# Minibinder design against a Prevotellaceae single-stranded DNA-binding protein

The target is single-stranded DNA-binding protein from Prevotellaceae.

Target sequence: MLIGNVGQEPEIKYVDQGVAVARIRLATTERGYTLQNGTQVPDHTDWHNVILWRRLAEIVEKYVHKGDKLYIEGRIRYTTYDDKQGQRRYATEIWADNMEMLSPKSENGLSSTATE

Starting binder: GLSPAELAARFAEARERAISNVVRQLFENPEIDIDDASEVIASGYFRIDEELREDGLEAYLEEFESSAAFREDKNEILRRYKARRQ

Folding the sequences together gives this model.
């Protein structure tokens, strides 16, 4: 489960037969804390590659933009790949099973548009 | 710059790497439905785009996309997966 902000416009590809695939770079921020000894731990931001398929990818294409806040549920996939130099690389991807938009400030939602 | 032959070789290497990586992913993640190979291949193409950008070859992304034989790559992945599984 992740909650974060979209860091760039989503990437969309349509493969044969019209199947949509999307990739989102999601920024998650861990809020800082003050430790018992008074030390402040600052906010920490991690970046995630979220892969979305089929209907979720279509929703991303239509409704998701840079800056939007999203809730993502999915599975972590630990993938390995050989880079062009033959080195084995490790990547972590999140393959989304569910997505919800949480952006009360992204584009001011429907209510703002409806009253104006 | 790259000659046409060098560029074609680069694309072929990138496609072969993507195919090999997808086949590996299917065996490492047996819960993935083999009918979802299109989605896994597309995910691999996002990774190739990143590699080309990192190498300063971003200008060739459109040419790579135009030369990609997605249906042929999908069929080759399925062939390798079925052969290796047996």
């Amino acid at each position: 489960m992740l909650i974060g902000n979209v860091g760039q416009e989503p990437e969309i590809k349509y493969v044969d037969q019209g199947v949509a695939v999307a990739r989102i770079r999601l920024a998650t921020t861990e809020r800082g804390y003050t430790l018992q000894n008074g030390t402040q731990v600052p906010d920490h931001t991690d970046w995630h590659n979220v892969i979305l398929w089929r209907r979720l990818a279509e929703i991303v294409e239509k409704y998701v933009h840079k800056g939007d806040k999203l809730y993502i549920e999915g599975r972590i996939r630990y993938t390995t790949y050989d880079d062009k130099q033959g080195q084995r690389r490790y990547a972590t991807e999140i393959w989304a099973d569910n997505m919800e938009m949480l952006s009360p400030k992204s584009e001011n939602g429907l209510s703002s548009t409806a009253t104006e | 710059g790259l000659s046409p032959a060098e560029l074609a070789a680069r694309f072929a290497e990138a496609r072969e790497r993507a195919i090999s990586n997808v086949v590996r992913q299917l065996f490492e993640n047996p819960e993935i439905d083999i009918d979802d190979a299109s989605e896994v291949i597309a995910s691999g193409y996002f990774r190739i785009d990143e590699e080309l950008r990192e190498d300063g070859l971003e200008a060739y992304l459109e040419e790579f996309e135009s030369s990609a034989a997605f249906r042929e790559d999908k069929n080759e992945i399925l062939r390798r997966y079925k052969a290796r599984r047996q």

All structures and binding outcomes here are computational predictions, not experimental measurements.

## Trial 1: E50D, E65N

The binder's Glu50 (helix 2) and Glu65 (helix 3) form salt bridges with target Arg23 and Lys13, respectively. Upon E50D and E65N, the complex is predicted to form more readily, and both changes are kept. The shorter Asp50 still pairs with Arg23, although it lies near the like-charged target Glu11, and Asn65 hydrogen-bonds to Lys13. These contacts do not obviously explain the gain.

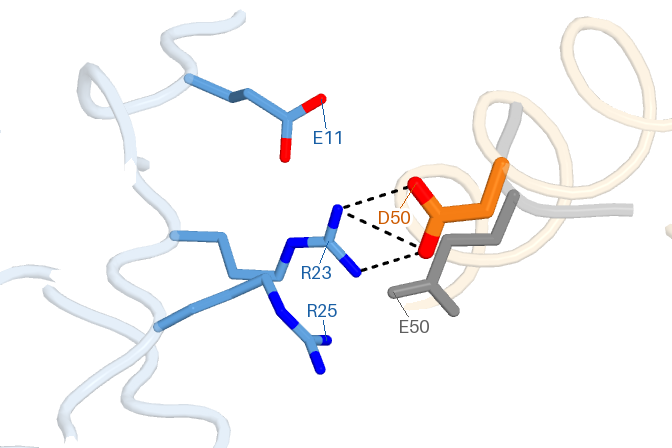
E50D beside target Glu11, Arg23 and Arg25, with the old side chain gray, the new one orange and target residues blue. Dashes in these pictures mark polar contacts in a single prediction; the description keeps to bonds found in a majority of the models.

## Trial 2: E28L, V40Y, F46Y, D55E

The binder's Glu28 hydrogen-bonds to target Thr80, Val40 rests on Trp95, and Asp55 pairs with Lys84. Binder Phe46 lies across the target's strands at Glu11, Lys13, Val21, Ala22 and Arg23. In this variant, the binder's predicted hold is far weaker than in the best design so far, and the changes are dropped. No reliable binding arrangement emerges. The bulkier tyrosines may crowd closely fitted sites, but no single change can be blamed.

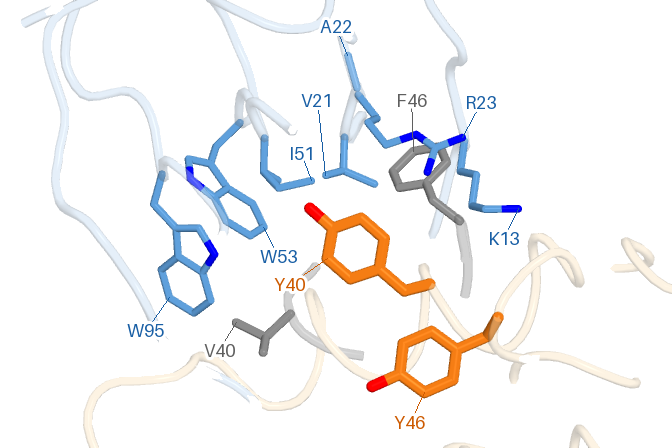
F46Y and V40Y overlaid on the earlier design's pose, near target Lys13, Val21, Arg23, Trp53 and Trp95.

## Trial 3: D49S, K74R

The binder's Asp49 (helix 2) pairs with target Lys13 while sitting near Glu11, and Lys74 (helix 4) pairs with target Asp16. The modelled interface after these changes is plausibly less stable, so neither is kept. Neither Ser49 nor Arg74 maintains contact with the target, and the missing salt bridges probably account for the loss.

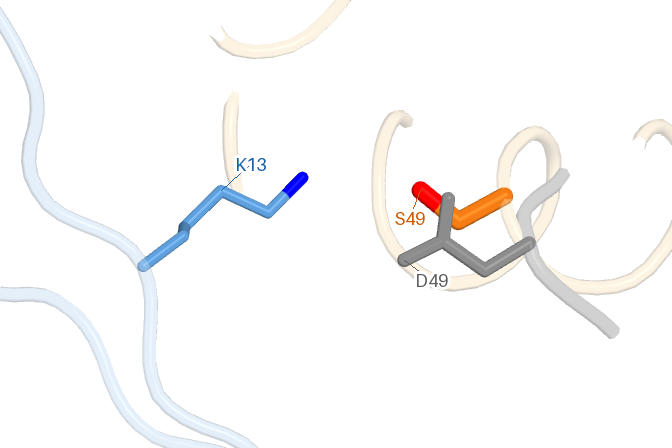
D49S beside target Lys13.

## Trial 4: Q25E, E39V, G44H, K74R

The binder's Gln25 (helix 1) touches target Thr79, and Glu39 (helix 2) lies against target Val19 and Trp53 while pairing with Arg54. Gly44 has no lasting contact, and Lys74 pairs with target Asp16. The predicted outcome for engagement is an improvement, and all the changes carry forward.

Val39 now meets target Trp53 and Trp95, an aromatic surface that should suit a nonpolar side chain. Glu25 stays on Thr79, His44 grazes target Thr80 and Tyr81, and this time Arg74 bridges to Asp16.

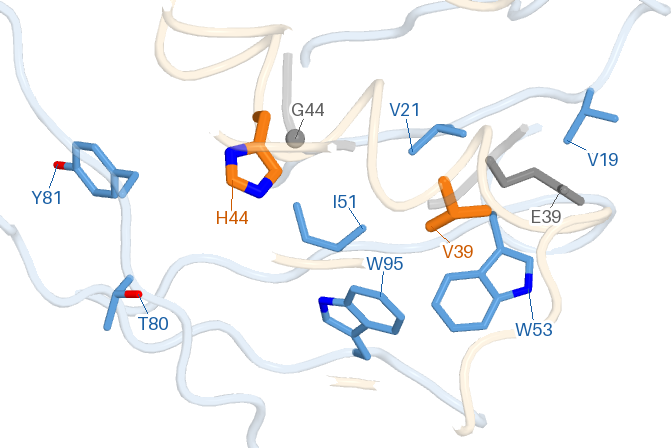
E39V and G44H near target Trp53, Thr80, Tyr81 and Trp95.

## Trial 5: V39E

The binder's Val39, which sits against target Trp53 and Trp95, returns to glutamate. The complex is predicted to form less readily, so valine stays. Glu39 recovers the salt bridge with target Arg54 and still touches Trp53, but misses Trp95. This isolated change suggests that nonpolar contact with the tryptophans is worth more here than the charge pair.

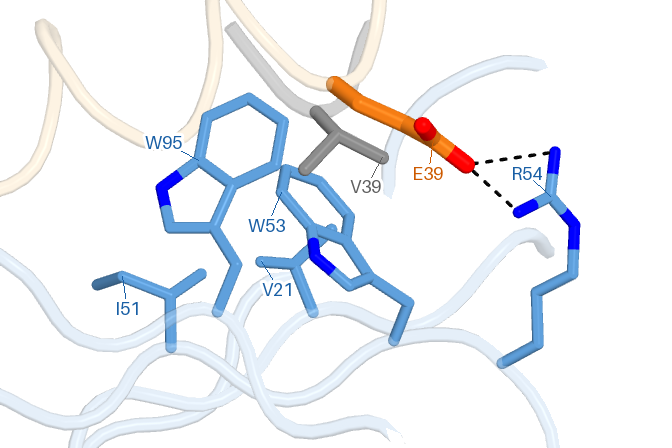
V39E among target Ile51, Trp53, Arg54 and Trp95.

## Trial 6: E25R, Y45E

The binder's Glu25 touches target Thr79, and Tyr45 (helix 2) leans on target Lys13. The variant's computed hold is weaker, and it is set aside. Arg25 hydrogen-bonds to Thr79 and pairs with target Glu93, while Glu45 still touches Lys13. Helix 4, however, loses its contacts with target Val15 and Asp16, which may outweigh the additions.

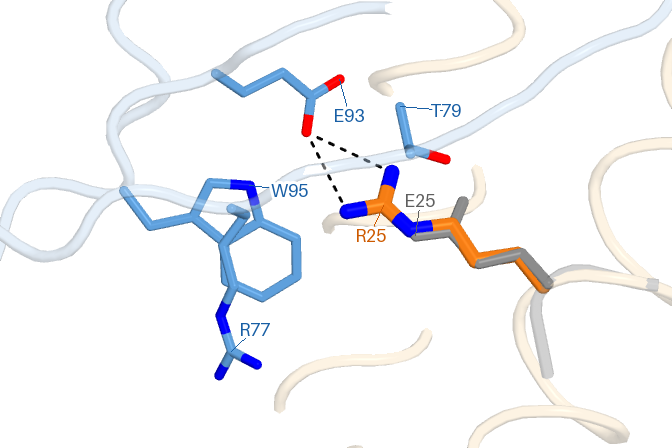
E25R near target Arg77, Thr79, Glu93 and Trp95.

## Trial 7: R74Y

The binder's Arg74 lies against target Asp16 and forms a salt bridge with it. After R74Y, the modelled interface is plausibly less stable, and arginine is retained. Tyr74 only brushes Asp16. A neutral ring cannot replace the charge pair, which likely helps secure helix 4.

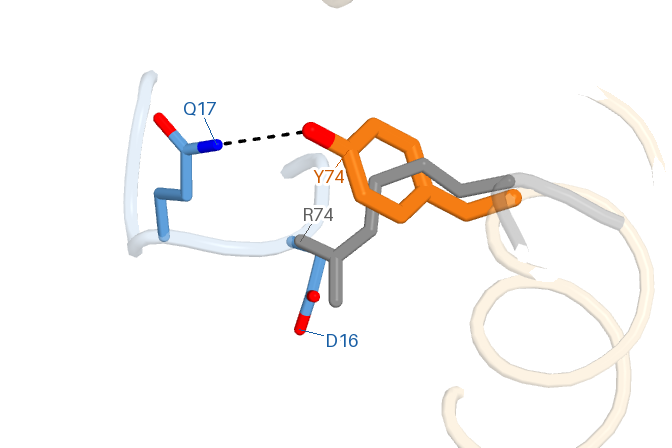
R74Y beside target Asp16 and Gln17.

## Trial 8: H44Y, F46D

In helix 2, the binder's His44 lightly touches target Thr80 and Tyr81, while Phe46 covers the patch around target Val21. The predicted outcome is a large loss, and both changes are discarded. The variant cannot be placed on the target with confidence. A short, charged aspartate would cover little of that patch and could repel target Glu11, though H44Y may also contribute.

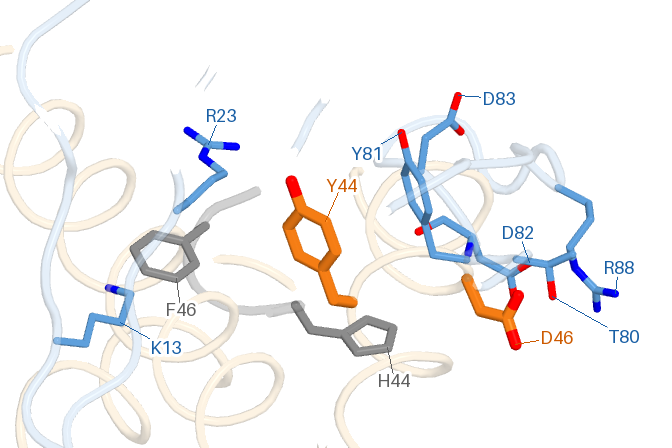
F46D and H44Y overlaid on the earlier design's pose, near target Lys13, Arg23, Thr80 and Tyr81.

## Trial 9: N21R, S38L, F46E

The binder's Asn21 (helix 1) rests on target Tyr81 and hydrogen-bonds to the backbone of Asp82. Ser38 touches target Val15, and Phe46 sits between target Lys13 and Arg23. Upon these changes, the complex is predicted to form far less readily, and none is kept. The binder's position is left uncertain. Nearby positive charges apparently do not make glutamate a substitute for the ring, although losing the Asn21 hydrogen bond could matter too.

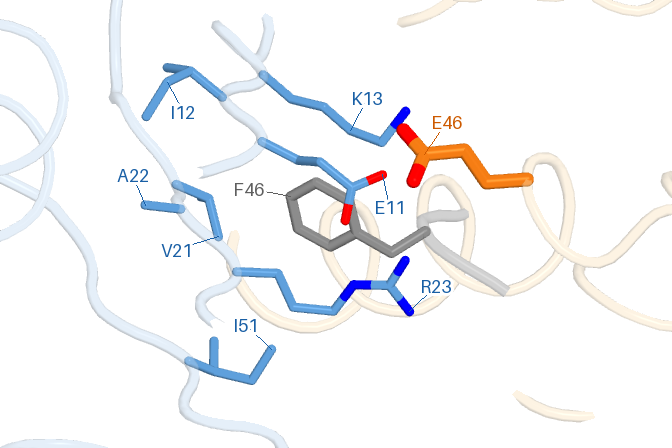
F46E overlaid on the earlier design's pose, near target Glu11, Lys13, Val21 and Arg23.

## Trial 10: D36E

The binder's Asp36, early in helix 2, pairs with target Arg54. In the D36E variant, the predicted hold is stronger, making it the best design so far. Glu36 reaches target Arg75 and lies against Trp95, while binder Asp35 takes over Arg54. Binder Val39 also gains target Ile51, and Ser43 hydrogen-bonds to target Glu93. The extra methylene seems to let neighboring acids serve separate arginines.

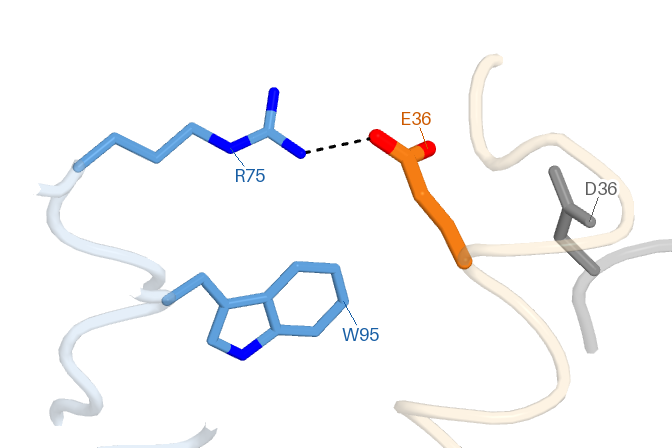
D36E near target Arg75 and Trp95, with the old binder overlaid on the new pose.

## Trial 11: E13A, S38N, Y45A

The binder's Glu13 (helix 1) has no persistent target contact, Ser38 touches target Val15, and Tyr45 leans on target Lys13. The modelled interface after these changes is plausibly more stable, and all are adopted. Asn38 spans target Val15 and Val19, Ala45 still meets Lys13, and Ala13 stays out of contact. Binder Arg74 adds a hydrogen bond to the Val15 backbone. A closer fit around Val15 may be responsible, but the individual effects are unresolved.

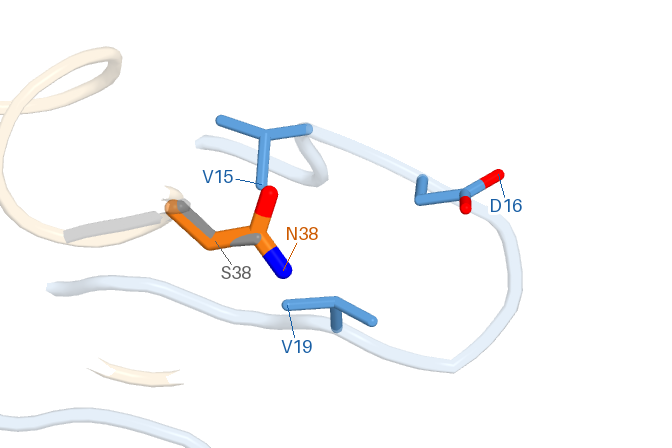
S38N beside target Val15, Asp16 and Val19.

## Trial 12: R24K, E36Y, D49R, R53E

The binder's Arg24 pairs with target Asp82 and lies against Arg88. Binder Glu36, Asp49 and Arg53 pair with target Arg75, Lys13 and Glu11, respectively. The predicted outcome for engagement is a large loss, and the changes are rejected.

Lys24 keeps Asp82, but Tyr36 gives up Arg75 and retains only Trp95. Arg49 pairs with Glu11 instead of Lys13 and approaches the like-charged target Arg23, while Glu53 just skims target Gln8. The charges along helix 2 probably no longer complement the target.

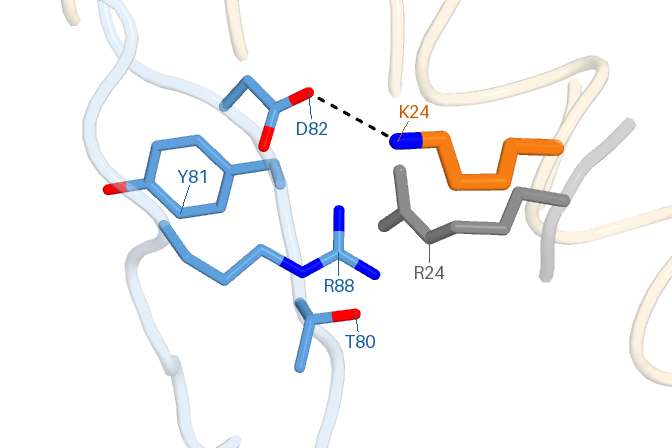
R24K near target Thr80, Tyr81, Asp82 and Arg88.

## Trial 13: F27Y, E58D

Neither the binder's Phe27 (helix 1) nor its Glu58 (helix 3) consistently touches the target. Upon these changes, the complex is predicted to form less readily, so both are dropped. The replacements also stay out of contact, though binder Arg74 loses its hydrogen bond to target Val15. Any effect is presumably indirect.

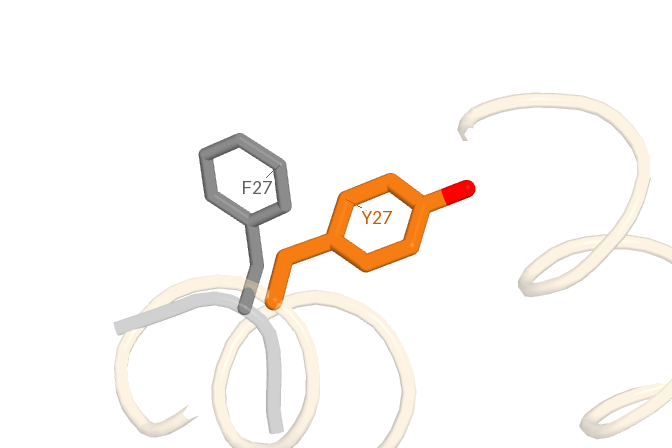
F27Y, with no target residue close enough to be drawn.

## Trial 14: D49S

The binder's Asp49, paired with target Lys13 and close to Glu11, is now changed alone. The variant's predicted hold is far weaker, and aspartate stays. Ser49 hardly reaches Lys13, and binder Asn38, Val39 and Phe70 lose contact with target Val19, Ile51 and Lys13, respectively. Consistent with trials 3 and 12, this salt bridge appears to help seat helix 2 despite the neighboring negative charge.

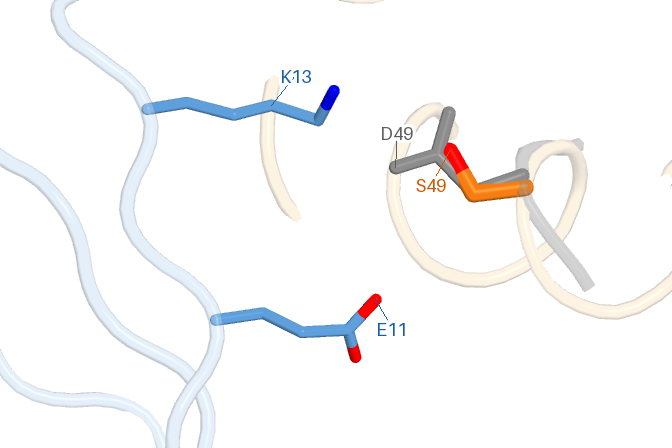
D49S beside target Glu11 and Lys13.

## Trial 15: A42E, A45Q, F46D, R47E

Along helix 2, the binder's Ala42 touches target Val21, Ala45 touches Lys13, and Phe46 covers the adjoining patch. Binder Arg47 rests on target Tyr81 and pairs with Glu93. The modelled interface is plausibly far less stable, with no dependable placement of the binder, and nothing carries forward. Likely causes include burying acids against Val21 and turning the attraction to Glu93 into repulsion.

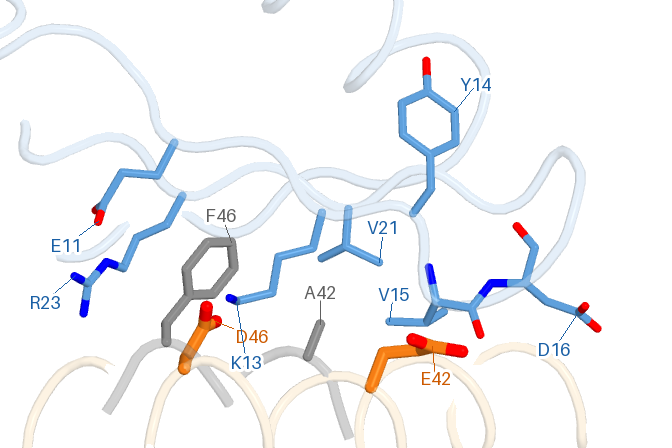
F46D and A42E overlaid on the earlier design's pose, near target Glu11, Lys13, Val15, Val21 and Arg23.

## Trial 16: D35E, S43T, E58D

The binder's Asp35 pairs with target Arg54, Ser43 hydrogen-bonds to target Glu93, and Glu58 makes no regular contact. The predicted outcome is a loss, and the changes are not kept. Glu35 retains Arg54 and adds target Trp53, while Asp58 remains out of contact. Thr43 touches target Ile51 and Glu93 without the hydrogen bond, and its methyl group may displace binder Val39, which loses Ile51. E58D also appears in trial 13, so it could share the blame.

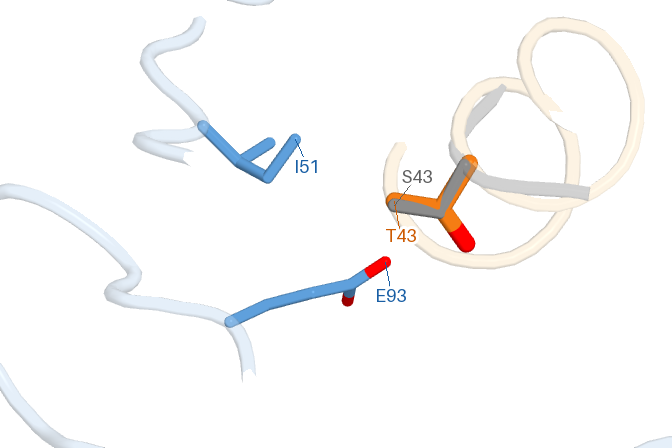
S43T beside target Ile51 and Glu93.

## The final design

The best design overall comes from trial 11 and is predicted to bind far better than the start, with a confidently modelled interface. It carries E13A, Q25E, D36E, S38N, E39V, G44H, Y45A, E50D, E65N and K74R.

Final binder: GLSPAELAARFAAARERAISNVVRELFENPEIDIDEANVVIASHAFRIDDELREDGLEAYLEEFNSSAAFREDRNEILRRYKARRQ

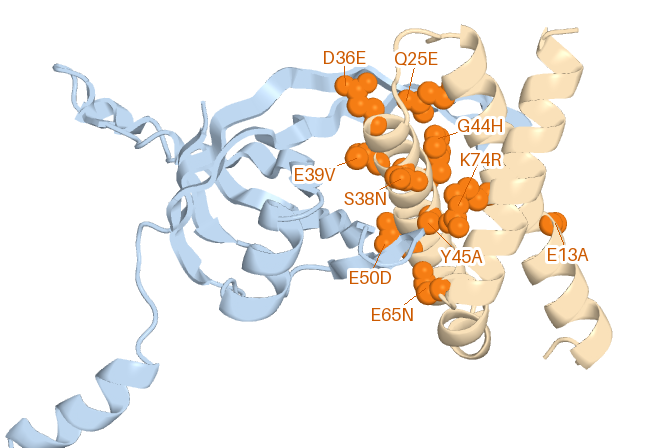
The final complex, with the target pale blue, the binder pale orange and side chains that differ from the start as orange spheres.

## What the target wants from a binder

The predictions favor a helix 2 that lays nonpolar side chains on the target's strands: Val39 and Val40 at the tryptophan surface, Ala42 on Val21, and Phe46 between Lys13 and Arg23. Every variant replacing Phe46 loses a credible binding arrangement, although each also carries other changes.

Around this core, they favor matched charges. Single changes support binder Glu36 for target Arg75, Asp49 for Lys13, and Arg74 for Asp16. Binder Asp35, Arg47, Asp50 and Arg53 add pairs with target Arg54, Glu93, Arg23 and Glu11. Polar residues complete the fit, with binder Asn21 at the target's Asp82 backbone, Asn38 at Val15 and Val19, and Ser43 at Glu93.

The predictions argue against acids at binder positions 39 and 46, neutral replacements at 49 and 74, and reversed charges along helix 2. They also favor judging the whole interface, since a change that adds local contacts can loosen others farther away.